Editing a helical minibinder against the bacterial MXAN-0049 immunity domain protein

The target, a bacterial protein containing an MXAN-0049 immunity domain, has this sequence: MTSYVYIESTCEGDAARFGNLQNYDNRFELREGIPLSGKIPSDAAYRMRDDFPDNILLHESLYNLDRQLVINERVRAFLDAEGVKRVEYLPVKVLNHKGREIGERYFIINMLPLVACVDLEQTRYEENPLDPSSFMEVSNLTVIEEMIPADFLLFRMDRVQSAVLIHRKLAEKLKSAGFRGFNIAELSEFDAA

The starting binder has 63 residues: NIDKIDFPEFKNLLKEAYELLLMKLDKADPGDKEKIKEIFQQFKKAVKILVKRFERKIEEALQ

Predicted starting complex, target first:
């Protein structure tokens, strides 16, 4: 049993579904493990998707097409209390279907630096032809745990920047807190490009 | 079962590949035809990877 599992935004039932980040030039920077605090435009926003017009419920974690962790103040406070470090909380606007700002504060979690821990011998992957720094078609995701510093509880990996890993103990506490909008699963279940 | 296929995920992954293509073309010298061809071939290869993934998902859903 590995010490790390993956975490992603998800939605169910009435939960609002969000598109790609608006008013931001290069969204890929949000997965590159670089400092972005203070660099996010004040009008950067996630908007509810028009193709789900009846999905208006705001969860603590918002499902979005960027596959970012977008979380509210309560999740932020929880992560701070649990001692999560090496993160930046980037303020982002949340807009309803009519483009009107919803009054609750949300943040993109920017994780830095990337951790070079992917087991290249056991992980199945194809290199991204457009971006040699990342992999596509990743399955059987496996990590070398001794390459992960002990104080990394929530992080992105070099080469597999689309995945967010979370320490199993933190994941268990997050589930117990009852926050909605997270999917947490074993690394063997990871199947993304 | 076709209803279990995540079409928005596939569409978003294609959009990401397209955005990467545009970023690389924007940085390329417009007169460097060999570089532009190379970038387009990289894009075609990335799209083939995504299509193969989607085909696999369809086959799994139909079983």
């Amino acid at each position: 049993m590995t010490s790390y599992v993956y975490i992603e935004s998800t939605c169910e039932g009435d939960a609002a579904r969000f598109g790609n980040l608006q008013n931001y030039d290069n969204r890929f920077e949000l997965r590159e493990g670089i400092p972005l605090s203070g660099k996010i435009p004040s009008d950067a926003a996630y908007r509810m998707r028009d193709d789900f017009p009846d999905n208006i419920l705001l969860h603590e974690s918002l499902y979005n097409l960027d596959r970012q962790l977008v979380i509210n103040e309560r999740v932020r406070a929880f992560l701070d209390a649990e001692g999560v470090k090496r993160v930046e909380y980037l303020p982002v606007k949340v807009l309803n279907h009519k483009g009107r700002e919803i009054g609750e504060r949300y943040f993109i979690i920017n994780m830095l630096p990337l951790v070079a821990c992917v087991d290249l011998e056991q992980t199945r992957y194809e290199e991204n032809p457009l971006d040699p720094s990342s992999f596509m078609e990743v399955s059987n995701l496996t990590v070398i745990e001794e390459m992960i510093p002990a104080d990394f509880l929530l992080f992105r990996m070099d080469r597999v920047q689309s995945a967010v890993l979370i320490h199993r103990k933190l994941a268990e506490k997050l589930k117990s807190a009852g926050f909605r909008g997270f999917n947490i699963a074993e690394l063997s279940e990871f199947d993304a490009a | 079962n076709i209803d279990k296929i995540d079409f928005p995920e596939f569409k978003n992954l294609l959009k990401e590949a397209y955005e990467l293509l545009l970023m690389k073309l924007d940085k390329a010298d417009p007169g460097d035809k060999e570089k532009i061809k190379e970038i387009f071939q990289q894009f075609k290869k990335a799209v083939k990877i995504l299509v193969k993934r989607f085909e696999r998902k369809i086959e799994e859903a139909l079983q």

The site consists mostly of loops. Binder helix 1 lies across target Phe28, near target Asn20, Arg27 and Leu65. Helix 2 covers target Pro129, Leu130 and Met136 and reaches the target's acidic Glu137 and Asp191. All structures and binding changes here are computed rather than measured, with a structure prediction model scoring each interface. Every mutant of the binder is compared with the parent sequence, the best design up to that point.

The first mutant changes Lys15 to Leu and Lys57 to Asp. Lys15 hydrogen bonds to target Asn20, and Lys57 forms a salt bridge with target Asp191. The pair is predicted to impair binding severely, and the model cannot place the binder reliably. Leucine's side chain cannot hydrogen bond, and aspartate may repel Asp191, so either could be responsible.

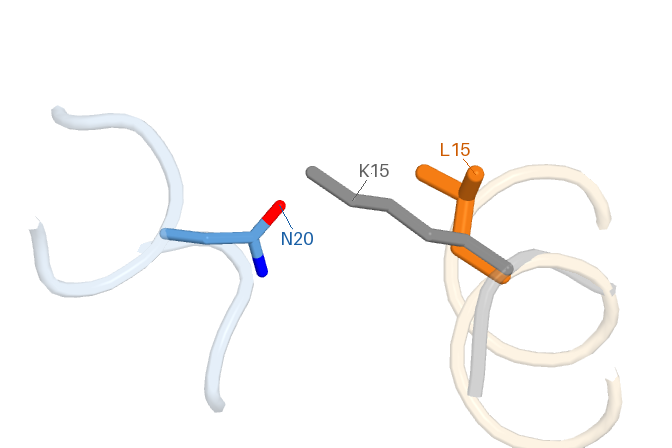
Lys15 to Leu beside target Asn20, with the old side chain gray, the new one orange and the target blue. Throughout, dashed lines are the polar contacts of just the one model drawn; the text counts only contacts that most of the models share.

Asn12 to Tyr replaces a residue that hydrogen bonds to target Asn20 and the backbone of target Leu65, while also resting against that leucine. The modelled interaction gets much weaker. No dependable pose emerges, perhaps because a rigid ring cannot fit where the short amide sits.

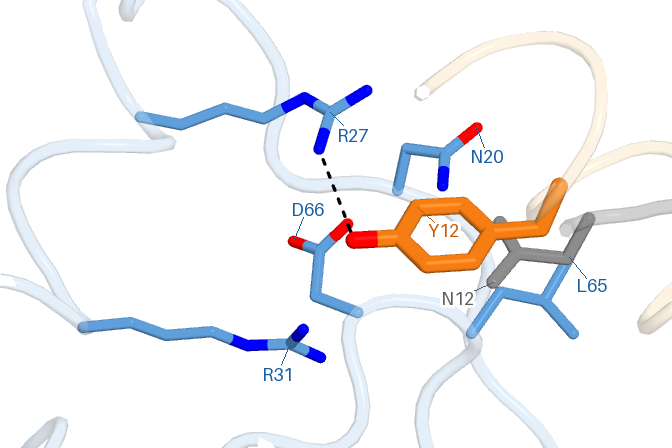
Asn12 to Tyr among target Asn20, Arg27, Arg31, Leu65 and Asp66.

Glu19 to Ile comes with Lys45 to Arg. Glu19 pairs with target Arg27 and touches target Phe28, while Lys45 lies against target Pro129. This mutant is less likely to bind, by the model. Both new side chains keep the packing, but the salt bridge disappears, as does the bond from binder Lys15 to target Asn20. Removing the acid opposite an arginine is a plausible cause.

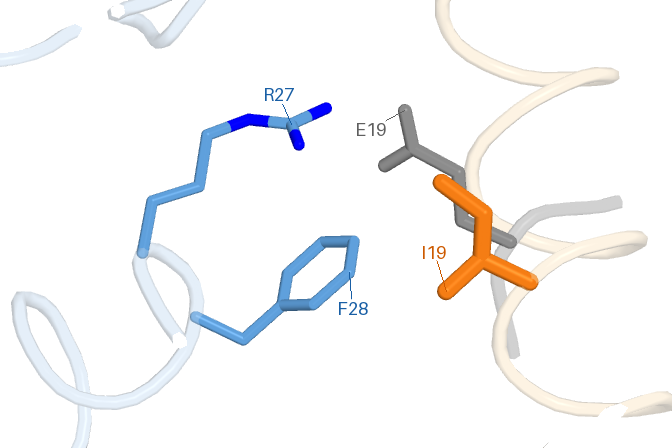
Glu19 to Ile beside target Arg27 and Phe28.

Asn12 to Phe again removes the amide that links target Asn20 and Leu65. It is predicted to weaken binding greatly, leaving the binder's placement uncertain. The resemblance to the tyrosine result suggests that the trouble lies in the ring or the lost amide, whether or not a hydroxyl is present.

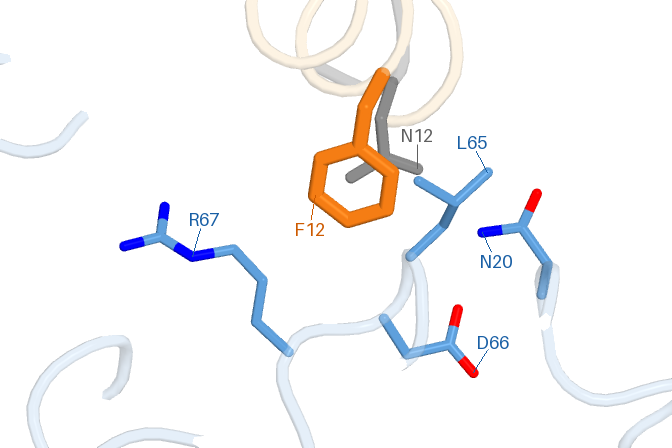
Asn12 to Phe among target Asn20, Leu65, Asp66 and Arg67.

Arg53 to His alters a helix 2 residue that forms salt bridges with target Glu137 and Asp191 and touches target Ala192. The edit is predicted to improve binding and enters the parent sequence. Histidine hydrogen bonds to Glu137 and nestles against the target's end, Asp191 through Ala193. Farther away, binder Asp6 gains a salt bridge to target Arg49, and binder Asn12 a hydrogen bond to target Arg27. The compact ring may let the whole binder settle better, outweighing arginine's lost charge pairing.

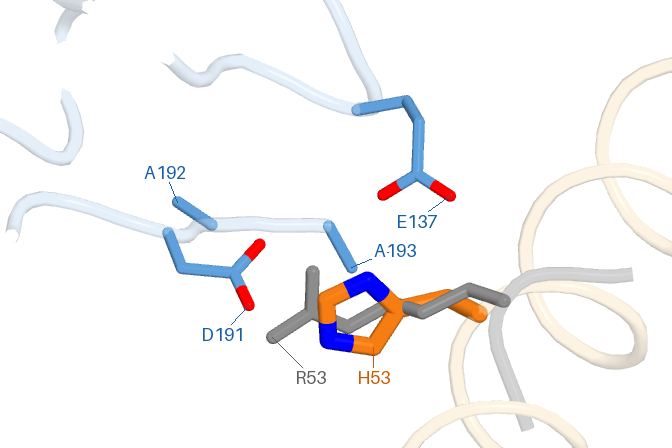
Arg53 to His with target Glu137, Asp191, Ala192 and Ala193.

Glu16 to Ser shortens a side chain that now pairs with target Arg27 and Arg31 and leans on target Phe28. The mutant is inferior by the score. Serine still touches Phe28 but forms no salt bridges, which suggests that this basic patch favors a long, acidic partner.

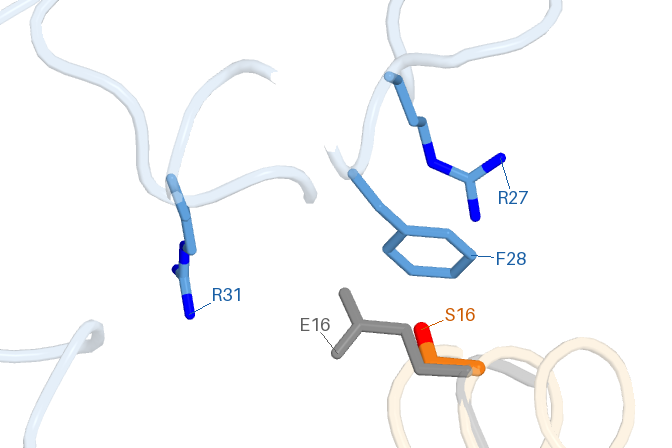
Glu16 to Ser beside target Arg27, Phe28 and Arg31.

Asp6 to Leu is combined with Leu50 to Phe. Asp6, in a binder loop, bonds to target Arg49 and Tyr63, and Leu50 contacts target Met136. The modelled interaction gets weaker. Phe50 keeps Met136 and adds target Ala193, whereas Leu6 finds no lasting partner. The loss of aspartate's polar bonds may outweigh the added packing, although the edits are not tested separately.

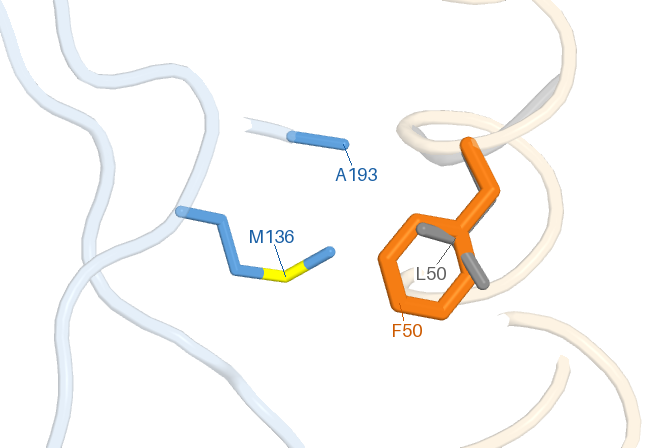
Leu50 to Phe beside target Met136 and Ala193.

Leu20 to Gln changes a residue that spans target Phe28 and Leu130. The edit is predicted to impair binding. Glutamine retains Leu130 but loses Phe28, probably because a polar amide is a poor filler between hydrophobic side chains.

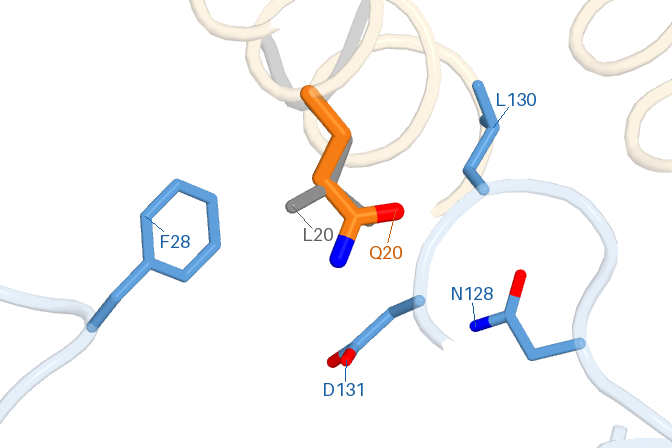
Leu20 to Gln with target Phe28, Asn128, Leu130 and Asp131.

Ala17 to Ile and Lys24 to Tyr both lie near target Leu130. Ala17 only grazes it, while Lys24 lies along it and hydrogen bonds to its backbone. The mutant is far less likely to bind, by the model, which finds no convincing arrangement. Crowding around Leu130 or loss of the backbone bond could account for this.

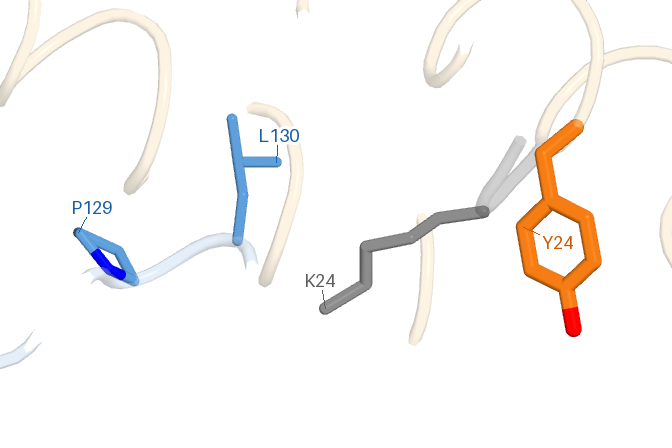
Lys24 to Tyr, overlaid on the parent's pose, beside target Pro129 and Leu130.

Lys52 to Arg edits a position with no persistent target contact. Predicted binding is essentially unchanged, and the parent sequence keeps lysine. Arginine does form a salt bridge with target Glu126, but binder Glu60 also comes close to the similarly charged target Asp191. These effects may cancel, or a peripheral salt bridge may simply be worth little.

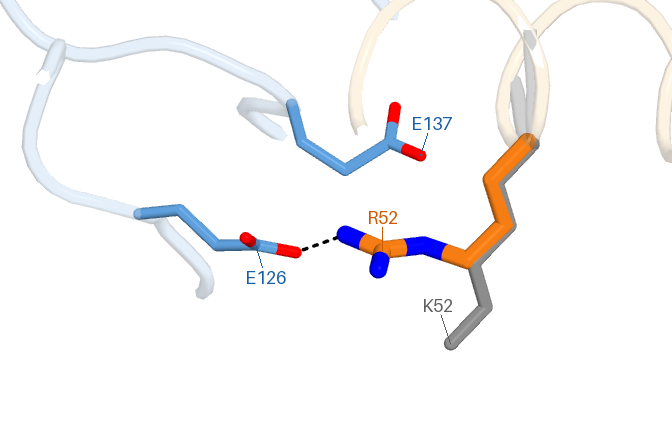
Lys52 to Arg near target Glu126 and Glu137.

Asn12 to Trp replaces an amide now bonded to target Asn20, Arg27 and the Leu65 backbone. It is predicted to weaken binding. Tryptophan rests against Asn20 and Arg27 without those hydrogen bonds, and binder Glu16 loses its salt bridges, so bulk here seems to disturb the polar network. The setback is milder than with the other aromatics, though the parent also differs.

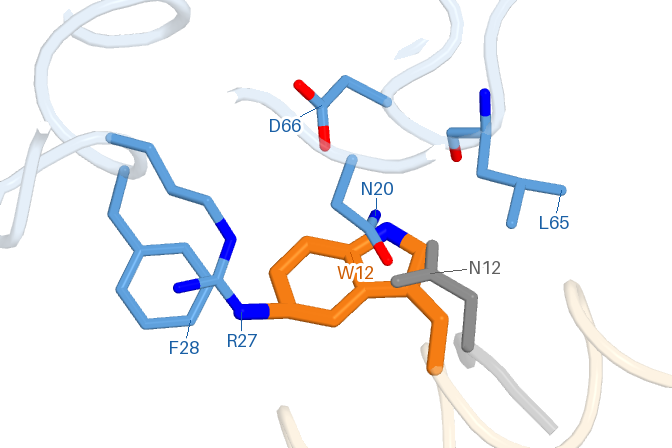
Asn12 to Trp among target Asn20, Arg27, Phe28, Leu65 and Asp66.

Lys15 to Leu returns, this time with Leu50 to Ile. Lys15 bonds to target Asn20 despite the nearby positive charge of target Arg27, and Leu50 touches target Met136. The mutant is far inferior by the score. Ile50 preserves its contact, but Leu15 merely brushes Asn20 and Arg27. Both mutants carrying Leu15 fare badly, which casts suspicion on the lost hydrogen bond without isolating it.

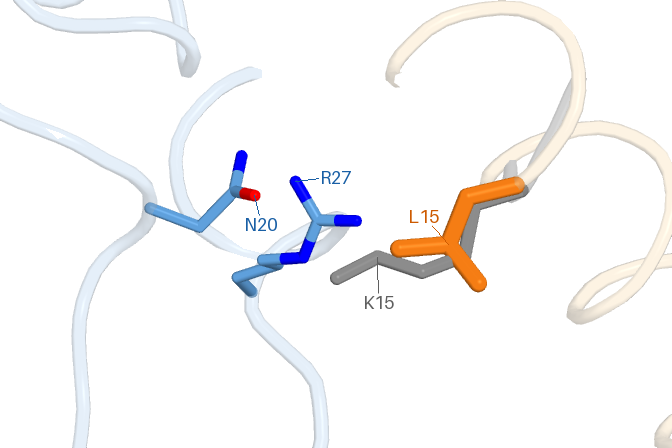
Lys15 to Leu beside target Asn20 and Arg27.

Arg56 to Lys exchanges a residue that pairs with target Glu137 and Asp191. The modelled interaction weakens. Lysine holds only Glu137, presumably because its small amine cannot span neighboring acids as arginine's broad guanidinium group does.

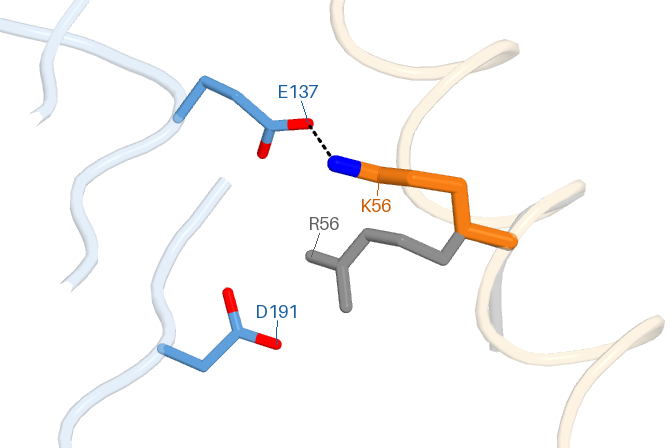
Arg56 to Lys beside target Glu137 and Asp191.

Asn12 to Ser is paired with Leu21 to Met. Asn12 bonds to target Asn20, Arg27 and Leu65, while Leu21 only skims target Leu130. The pair is predicted to strengthen binding, and both edits join His53 in the parent sequence. Serine keeps just the bond to Asn20, and Met21 remains marginal. A small polar residue may fit position 12 more easily, but the contacts do not explain the gain, and neither edit can be credited alone.

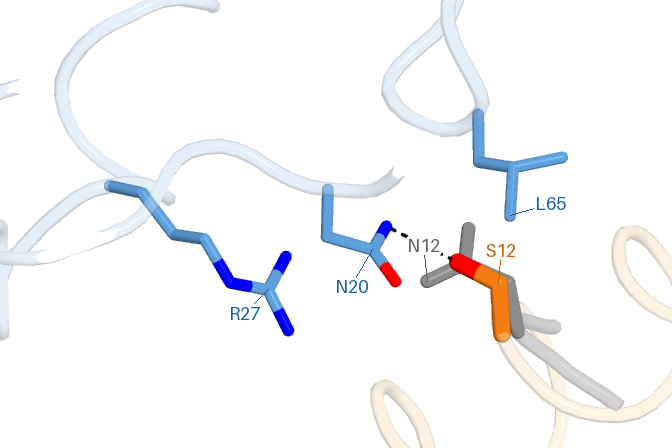
Asn12 to Ser with target Asn20, Arg27 and Leu65.

Pro8 to Gly accompanies Gln42 to Ala. Pro8 sits against target Arg49 and Leu65, and Gln42 against target Pro129 and Leu130. The edits are predicted to impair binding sharply, and no trustworthy complex results. Each removes packing surface, and flexible glycine may also loosen helix 1.

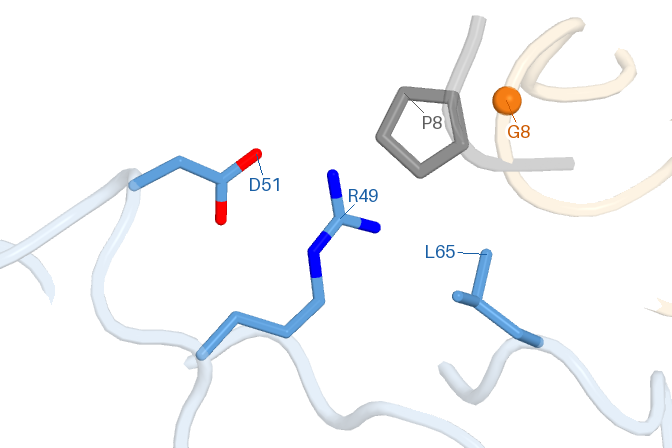
Pro8 to Gly, overlaid on the parent's pose, near target Arg49, Asp51 and Leu65.

Gln42 to Met and Arg56 to Glu alter residues that meet target Pro129 and Leu130, and target Glu137 and Asp191, respectively. This mutant is much less likely to bind, by the model, and its pose is unresolved. Placing a negative charge opposite those acids is the likelier cause, though methionine may contribute.

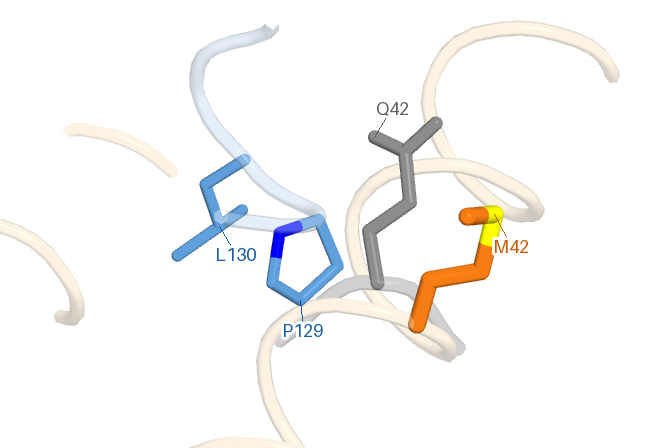
Gln42 to Met, overlaid on the parent's pose, beside target Pro129 and Leu130.

Glu9 to Trp comes with Phe43 to Ile. In the parent sequence, Glu9 forms a salt bridge with target Arg67, and Phe43 contacts target Leu130. The modelled interaction becomes far weaker, with no reliable geometry to inspect. The lost charge pair, tryptophan's bulk or poorer packing around Leu130 could each play a part.

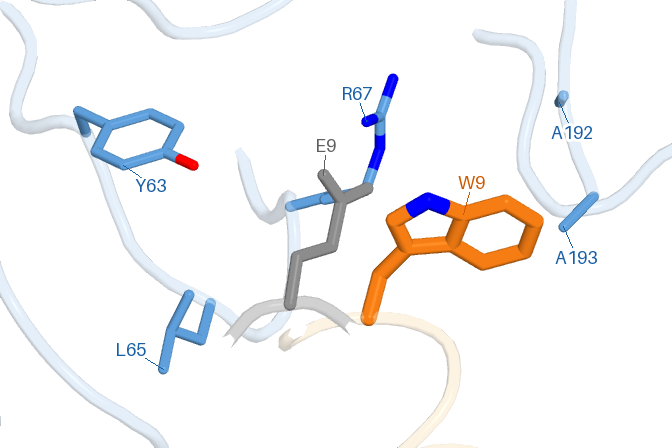
Glu9 to Trp, overlaid on the parent's pose, among target Tyr63, Leu65, Arg67, Ala192 and Ala193.

Pro8 to Glu is joined by Ala46 to Val. Pro8 touches target Arg49 and Leu65, and Ala46 touches target Pro129 and Leu130. The mutant is inferior by the score. Those contacts survive and Val46 adds target Met136, but Glu8 lies near target Asp51, and binder Leu20 and Lys57 let go of target Phe28 and Asp191, respectively. Charge repulsion or the larger valine may shift the binder.

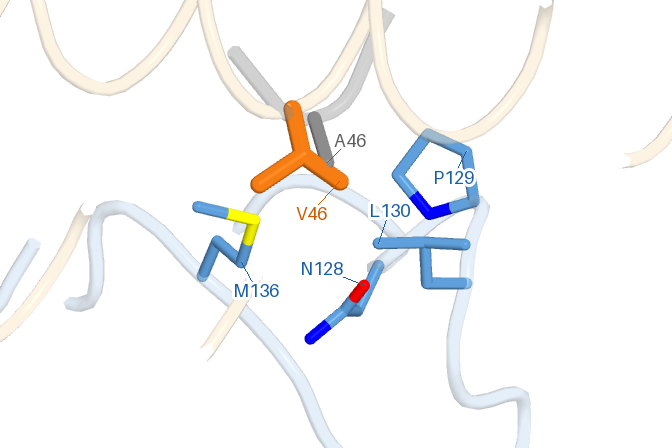
Ala46 to Val with target Asn128, Pro129, Leu130 and Met136.

The best design overall carries Asn12 to Ser, Leu21 to Met and Arg53 to His. It is far superior to the starting binder by the score, and its interface is predicted with confidence.

Its sequence is: NIDKIDFPEFKSLLKEAYELMLMKLDKADPGDKEKIKEIFQQFKKAVKILVKHFERKIEEALQ

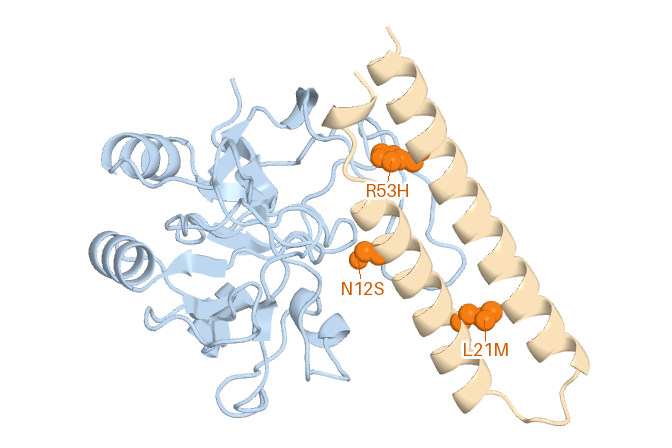
The whole final complex, with the target pale blue, the binder pale orange and side chains that differ from the start as orange spheres.

The predictions favor a binder with a hydrophobic center and charge-matched ends. In the center, binder Leu20 and Met23 cover target Phe28, while binder Gln42, Phe43, Ala46, Ile49 and Leu50 enclose target Pro129, Leu130 and Met136, and binder Lys24 bonds to the Leu130 backbone. Toward the target's arginines, the model prefers acids at binder positions 6, 9, 16 and 19, along with proline at 8, a small polar residue at 12 and lysine at 15. Toward target Glu137 and Asp191, it prefers histidine at binder position 53 and arginine at 56, with Lys57 alongside.

Single edits argue most clearly against aromatics at binder position 12, serine at 16, glutamine at 20 and lysine at 56. Paired edits add more tentative warnings against leucine at 15, acids at 8, 56 or 57, and extra bulk around target Leu130. Added contacts alone do not ensure better predicted binding, since an edit at one end of this interface often alters contacts at the other.